A mostly helical surface that mixes acidic and basic side chains with a few hydrophobic ones is an awkward site to bind. A charge that suits one spot may be repelled at the next, and any polar group that is buried needs a partner to replace the water it loses. Here that surface belongs to a TfoX C-terminal domain-containing protein from Sphaerotilaceae, and the binder is a nanobody (VHH).

The target sequence, which may be one domain of the protein: MHSDVVSAGWQGLGPRSREQLAAIGIDTPDRLRSCDAFDAYARIKARWPGASRNLVYALLGAQEGRDWRDIARERRTEVLLRLDAMGLAPR

The starting nanobody: QVQLQESGGGLVQAGGSLRLSCATSTHLFVFSAVAWFRQAPGKEREFVAVLKISNRRTDYANSVKNRFTISRDNAKNTVYLQMNSLKPEDTAVYYCAARKKFSSTYRPEEFDNWGQGTQVTVSS

Co-folded model of the target and the binder:
């Protein structure tokens, strides 16, 4: 087991988010790194309707090894456009 | 209506390079993926390269790996295919395709928007 893979792969994802990801089959750092963050969010949102859009930023942050707040600052327009195209934009 | 328009095709000698462009009529961020396919005469359309928009990951057919590079310019809503070390076997019509829904495969039926194609001819 590579300790750097375990700790580096989950940046910004707390215990609840990790449990939700595991429930949809994203239970290893490799699966998290390779998944589509928007698809994962959509699947989690379908099971837990209260899931926040901040989860998208956290997923992208974990995939890039970056703080989710930096993602939210730098990729906000991209995220909002993609969510709108998926029918998941806020009302 | 999403519109895709390929450009940059032409005649090139073996070993040469070409860059294809796929201009889209909307922000790239609305797509889950933008891909290049190609079709040689008498053959089925085959996957060449894909750019997964949200996570910026790419994938390539084995026959073009290390020779072709897919990239994008978000400000221009354009995806590129840099084709280096071209071979006569790369001769085909190249199509740009995009999809909004996520899919784990790169089959042509998974893509809902297609360009008209651009001819690439590689001669010796």

Residues are numbered sequentially along each chain, not by an antibody scheme. Every structure and every effect on binding described here is a computed prediction, not a measurement. Each mutant is built on the baseline, the best design so far, and compared with it. The first baseline is the starting nanobody, which cannot be placed on the target with confidence.

## Mutant H27R

H27R, in CDR1, comes out behind in the prediction. It replaces a compact, mostly neutral ring with a long, positively charged side chain. Neither version has a reliable position on the target, so there are no contacts to explain the loss.

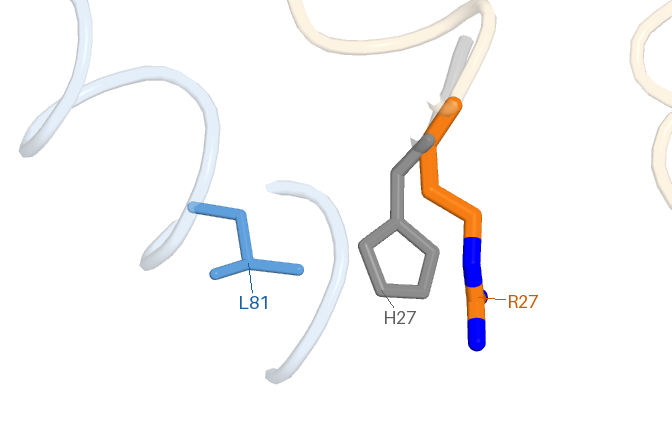
H27R near target Leu81, with the old side chain in gray, the new one in orange and target residues in blue. Only one of the repeated predictions is pictured each time, with dashes for its possible hydrogen bonds; the text follows the consensus of the predictions, so the two can differ.

## Mutant F29L, F102Y

The calculation disfavors F29L in CDR1 combined with F102Y in CDR3. The first trades an aromatic ring for a branched aliphatic group, and the second adds a hydroxyl to a ring. The binding mode remains uncertain, and the two effects cannot be separated.

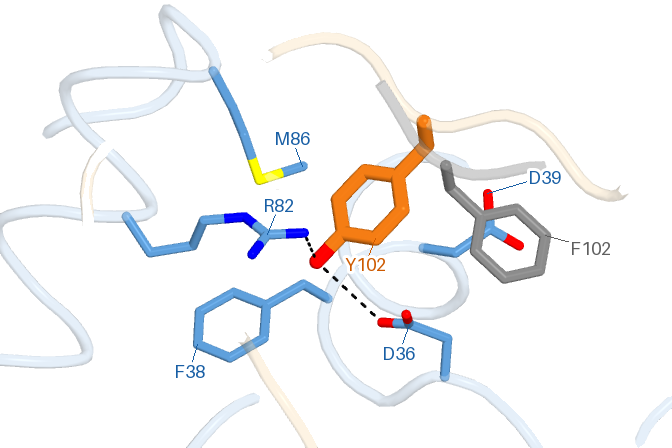
F102Y with target Asp36, Phe38, Asp39, Arg82 and Met86.

## Mutant R56M

R56M, in CDR2, is also disfavored. Methionine keeps a long, flexible chain but drops the positive charge. Without a dependable model of either complex, the result cannot be traced to a target residue.

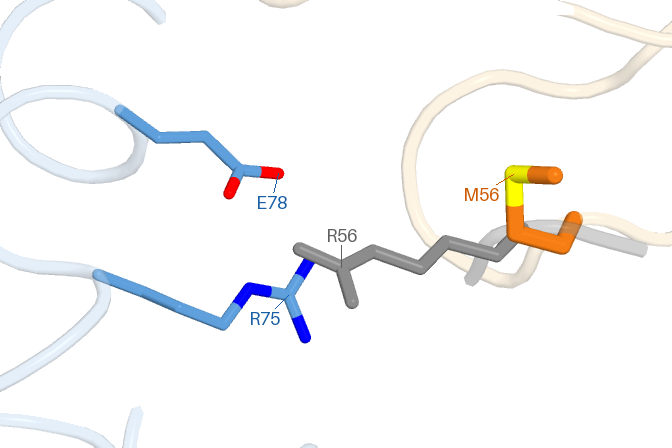
R56M with target Arg75 and Glu78.

## Mutant F29M, V30D

Together, the CDR1 mutations F29M and V30D fall behind in the prediction. They turn a ring into a flexible chain and put an acid in place of a small hydrophobic group. The nanobody still has no trustworthy placement, and either change could be responsible.

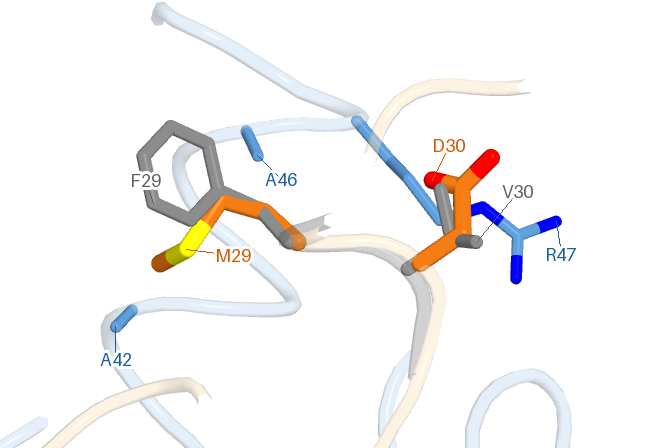
F29M and V30D, with the old binder laid onto the new pose, near target Ala42, Ala46 and Arg47.

## Mutant R57K

R57K, in CDR2, comes out about level with the baseline. Lysine preserves the charge while offering fewer hydrogen-bond donors. Since neither version docks convincingly, this says little about the position, and binder Arg57 stays.

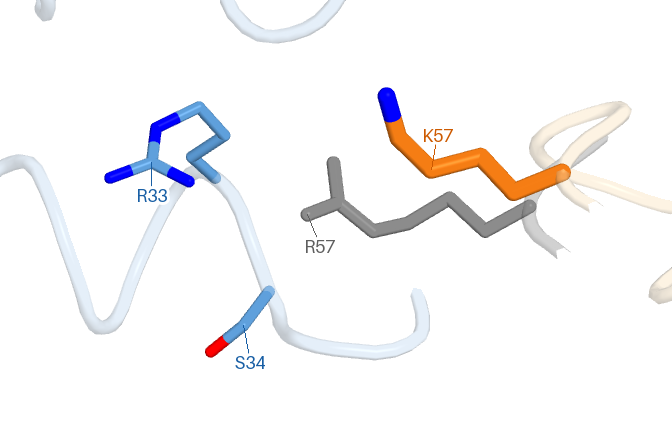
R57K with target Arg33 and Ser34.

## Mutant F29A

F29A, in CDR1, comes out far ahead in the prediction. The nanobody now takes up a defined position, with binder Ala29 resting against target Glu78. A plausible reading is that a methyl group lets the loop approach this helix more easily than the phenyl ring does. The earlier leucine and methionine mutants bring no such gain, though each carries a second mutation. F29A joins the baseline.

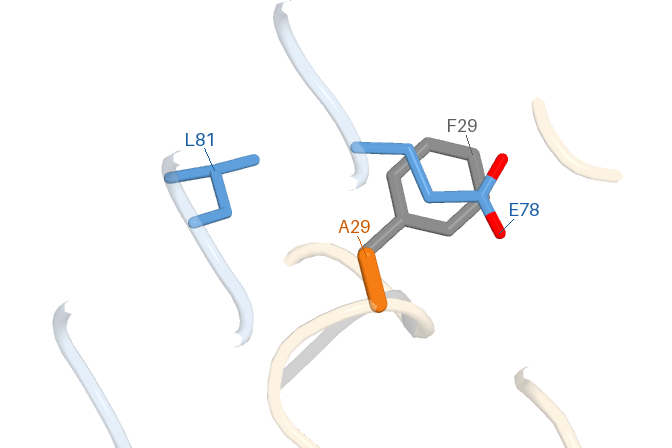
F29A with target Glu78 and Leu81.

## Mutant I53V

The calculation is essentially indifferent to I53V in CDR2. Binder Ile53 only grazes target Arg75 and Glu78, and valine, one carbon shorter, still brushes Arg75. The lost touch on Glu78 seems to matter little. The baseline keeps isoleucine.

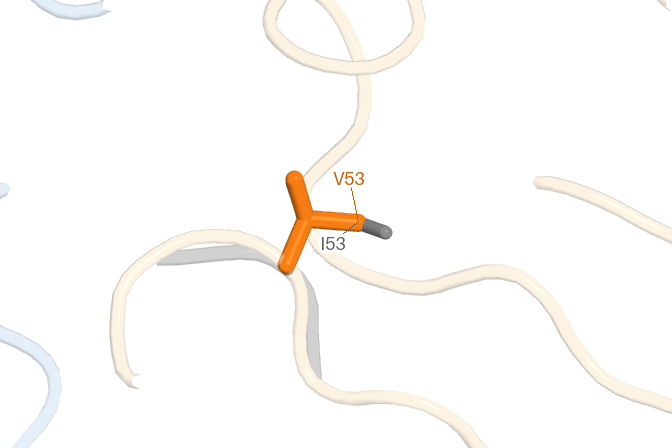
I53V, with no target residue close enough to be drawn.

## Mutant R56K, K100V

R56K in CDR2, paired with K100V in CDR3, is favored by the calculation. Binder Arg56 lies against target Arg75, bringing like charges together. Lys56 remains near that charge but no longer presses against the residue. Binder Val100 keeps the backbone hydrogen bond that Lys100 makes to target Arg82 and adds a nonpolar contact with target Ala85.

Elsewhere, binder Asn55 gains a hydrogen bond to the backbone of target Ser34, while the backbone hydrogen bond between binder Val30 and target Arg82 disappears. Less crowding at Arg75 and new packing at Ala85 are both reasonable explanations, but neither mutation is tested alone. Both are carried forward.

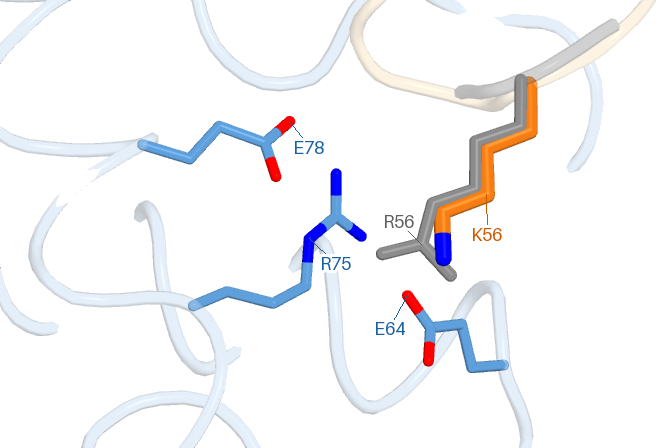
R56K with target Glu64, Arg75 and Glu78.

## Mutant H27M

With H27M in CDR1, the design slips behind in the prediction. Binder His27 sits against target Leu81, and methionine does the same. A more hydrophobic partner might be expected to suit a leucine, so the contacts do not explain the result. Histidine stays, having now fared better than both arginine and methionine.

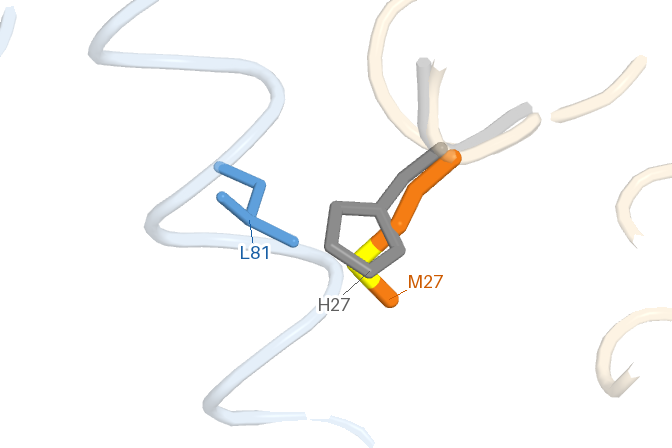
H27M with target Leu81.

## Mutant A29R, V30E

The CDR1 pair A29R and V30E is strongly disfavored. In the baseline, binder Ala29 nestles against target Glu78 and Leu81, while binder Val30 lightly touches target Leu81, Arg82 and Ala85. The mutant can no longer be placed reliably.

On paper, the new charges complement target Glu78 and Arg82. However, both side chains are larger and costly to strip of water, which may make them a poor fit for this close, partly nonpolar approach. Their separate contributions are unknown.

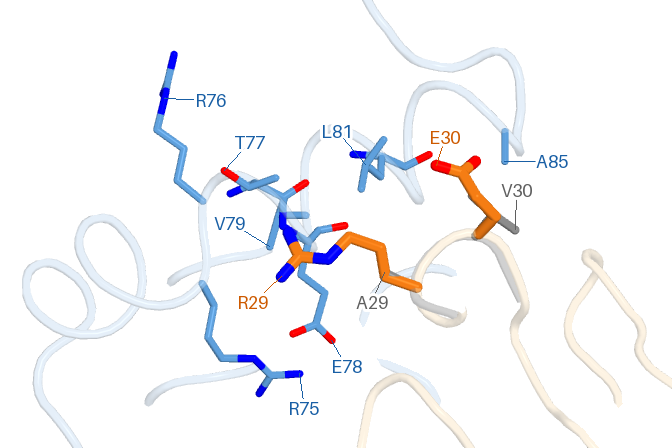
A29R and V30E, laid onto the earlier design's pose, with target residues including Arg75, Glu78, Leu81 and Ala85.

## Mutant F31L

F31L, in CDR1, comes out behind the baseline. Either side chain makes only glancing contact with target Arg82, and the differences appear elsewhere. Binder Val30 recovers its backbone hydrogen bond to Arg82, but binder Val100 loses its contact with target Ala85. Phe31 may therefore help to position the loops more than it grips the target, and it is retained.

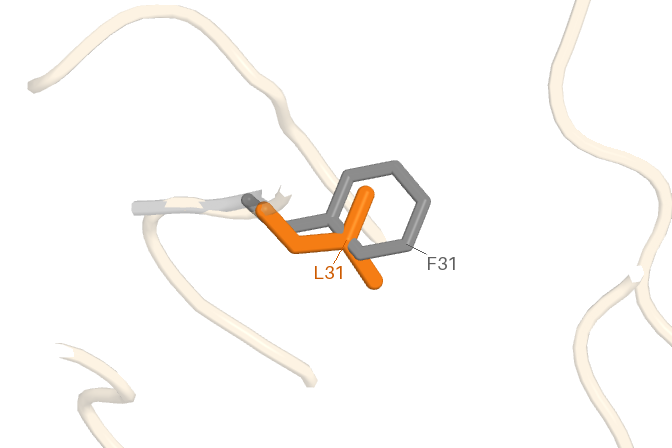
F31L, with no target residue near enough to be drawn.

## Mutant K56W

K56W, in CDR2, falls far behind in the prediction. Tryptophan removes the like-charge pairing with target Arg75, yet only skims Arg75 and Glu78. Next door, binder Asn55 loses its hydrogen bonds to the backbone of target Ser34 and Cys35.

The bulky ring may shift the loop away from those partners. Since neutral methionine is also disfavored here, the positive charge may itself be useful, perhaps because target Glu78 is nearby. Removing an apparent repulsion is not enough to improve the design.

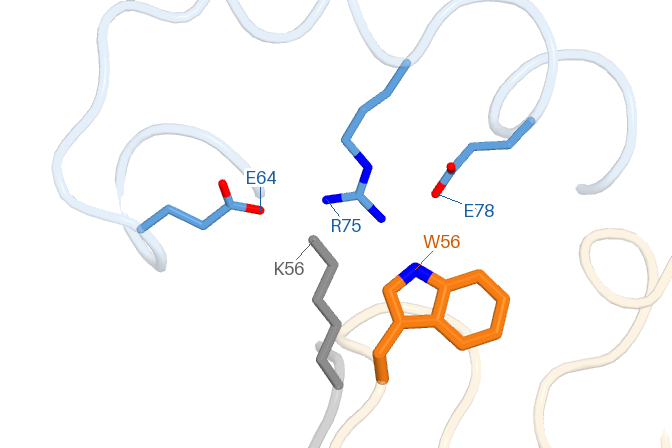
K56W with target Glu64, Arg75 and Glu78.

## Mutant N55H

The calculation disfavors N55H in CDR2. Binder Asn55 hydrogen-bonds to the backbone of target Ser34 and Cys35, where a helix gives way to a loop. Histidine keeps the bond to Cys35 and leans on target Asp36, but gives up Ser34. The small amide probably matches this stretch of backbone better than a ring can, and the added packing does not compensate.

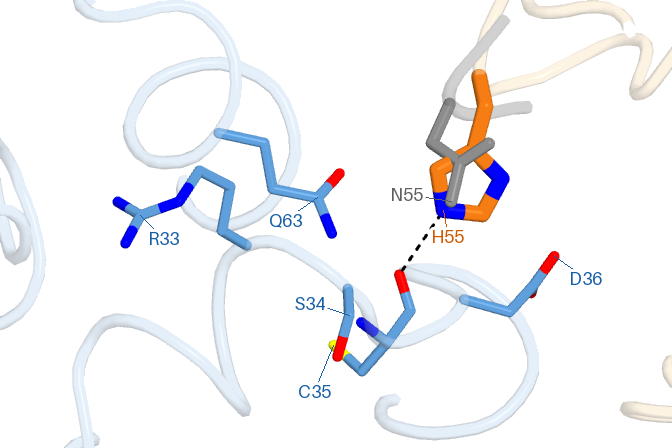
N55H with target Arg33, Ser34, Cys35, Asp36 and Gln63.

## Mutant A33S

A33S, in CDR1, comes out ahead in the prediction. Neither alanine nor serine at this binder position has a lasting contact with the target, so direct interactions do not account for the gain. The new hydroxyl might steady the nanobody's own loops, though that is conjecture. Ser33 becomes part of the baseline.

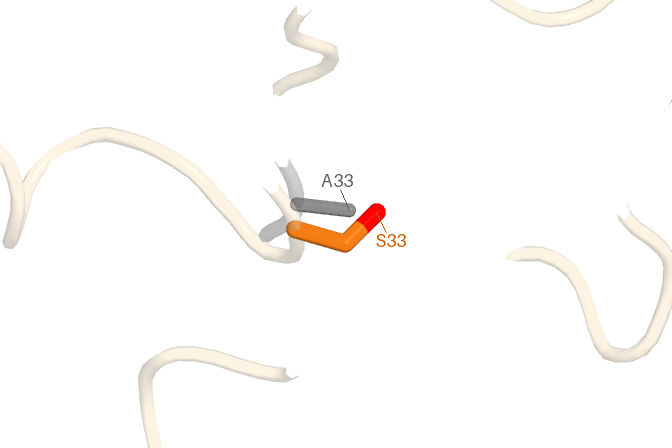
A33S, with no target residue within drawing range.

## Mutant A29Y

A29Y, in CDR1, is disfavored by the calculation. In the current baseline, binder Ala29 lies against target Glu78, and tyrosine contacts both Glu78 and Leu81. The wider contact brings no benefit, which fits a preference for a small residue here. The complex does remain defined, so an aromatic ring is not excluded outright in this background. Alanine stays.

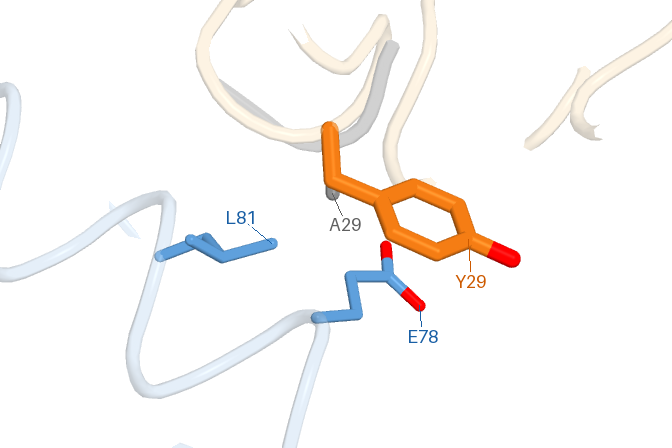
A29Y with target Glu78 and Leu81.

## Mutant H27L, R57F

Combining H27L in CDR1 with R57F in CDR2 puts the design far behind in the prediction. In the baseline, binder His27 contacts target Leu81. Binder Arg57 lies along target Arg33 and hydrogen-bonds to its backbone despite their shared charge. The mutant has no dependable binding mode.

A phenylalanine side chain cannot donate a hydrogen bond, which may contribute to the loss. However, the other replacements of His27 are disfavored too, so R57F cannot be singled out.

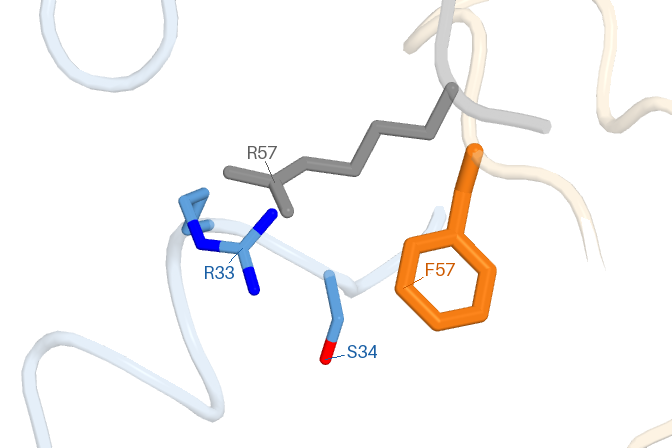
R57F with target Arg33 and Ser34.

## Mutant V30F, S32R

The calculation strongly disfavors V30F together with S32R, both in CDR1. Binder Val30 is in light contact with target Leu81, Arg82 and Ala85, and binder Ser32 just reaches target Asp36 and Arg82. With both enlarged, the predicted placement becomes unreliable.

Light contact need not mean spare room. The larger groups may crowd the interface, and the new arginine could meet target Arg82 as readily as Asp36. Neither mutation is isolated, and the baseline stands.

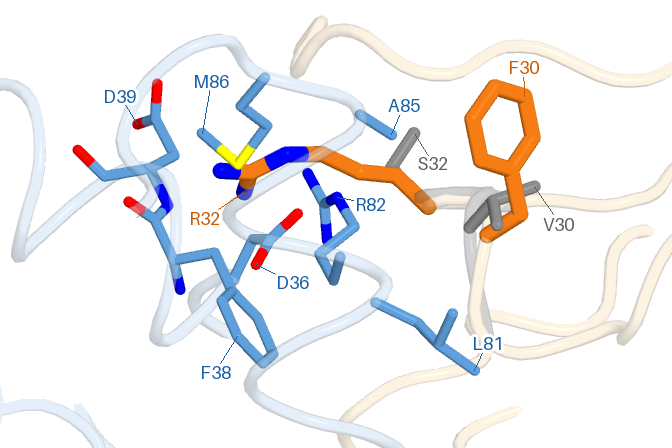
V30F and S32R, laid onto the earlier design's pose, with target residues including Asp36, Leu81, Arg82 and Ala85.

## The resulting design

The best design carries F29A, A33S, R56K and K100V. It comes out far ahead of the starting nanobody in the prediction, and its modelled interface is moderately confident.

Its sequence: QVQLQESGGGLVQAGGSLRLSCATSTHLAVFSSVAWFRQAPGKEREFVAVLKISNKRTDYANSVKNRFTISRDNAKNTVYLQMNSLKPEDTAVYYCAARVKFSSTYRPEEFDNWGQGTQVTVSS

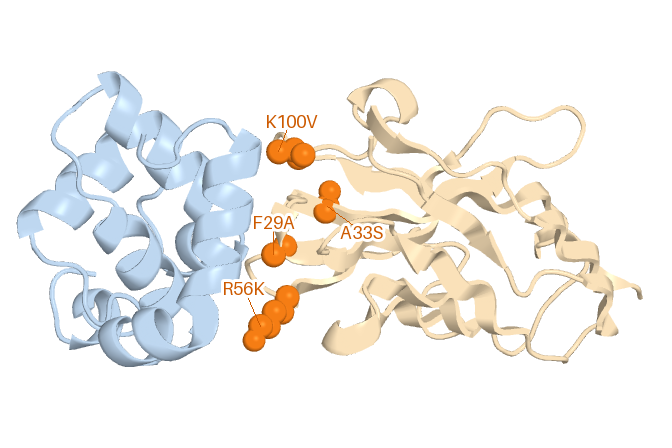
The whole final complex, with the target in pale blue, the binder in pale orange and the side chains that differ from the start as orange spheres.

## What the predictions favor

On one part of the site, the predictions favor hydrogen bonding from CDR2. Binder Asn55 bonds to the backbone of target Arg33, Ser34 and Cys35, and its small amide is preferred to histidine. Binder Arg57 also bonds to the backbone of Arg33. Binder Ser54, which is never varied, hydrogen-bonds to target Asp36, contacts Phe38 and makes a backbone hydrogen bond with Arg75. At binder position 56, a flexible, positively charged side chain is favored despite the nearby target Arg75.

Along the target helix from Glu78 to Ala85, compact side chains fare best. Binder Ala29 meets Glu78, and binder His27 meets Leu81. Binder Val100, introduced together with Lys56, contacts Ala85 and keeps a backbone hydrogen bond to Arg82. Further along CDR3, the ring of binder Phe102 rests against target Asp36 and Asp39. Binder Phe31 and Ser33 are preferred for reasons that seem indirect.

The predictions argue against bulk at binder positions 29 and 56, and against the replacements tried for His27. Pairs of larger or charged side chains at binder positions 29, 30 and 32 also do badly, as do changes that break the hydrogen bonds between Asn55 and the target backbone.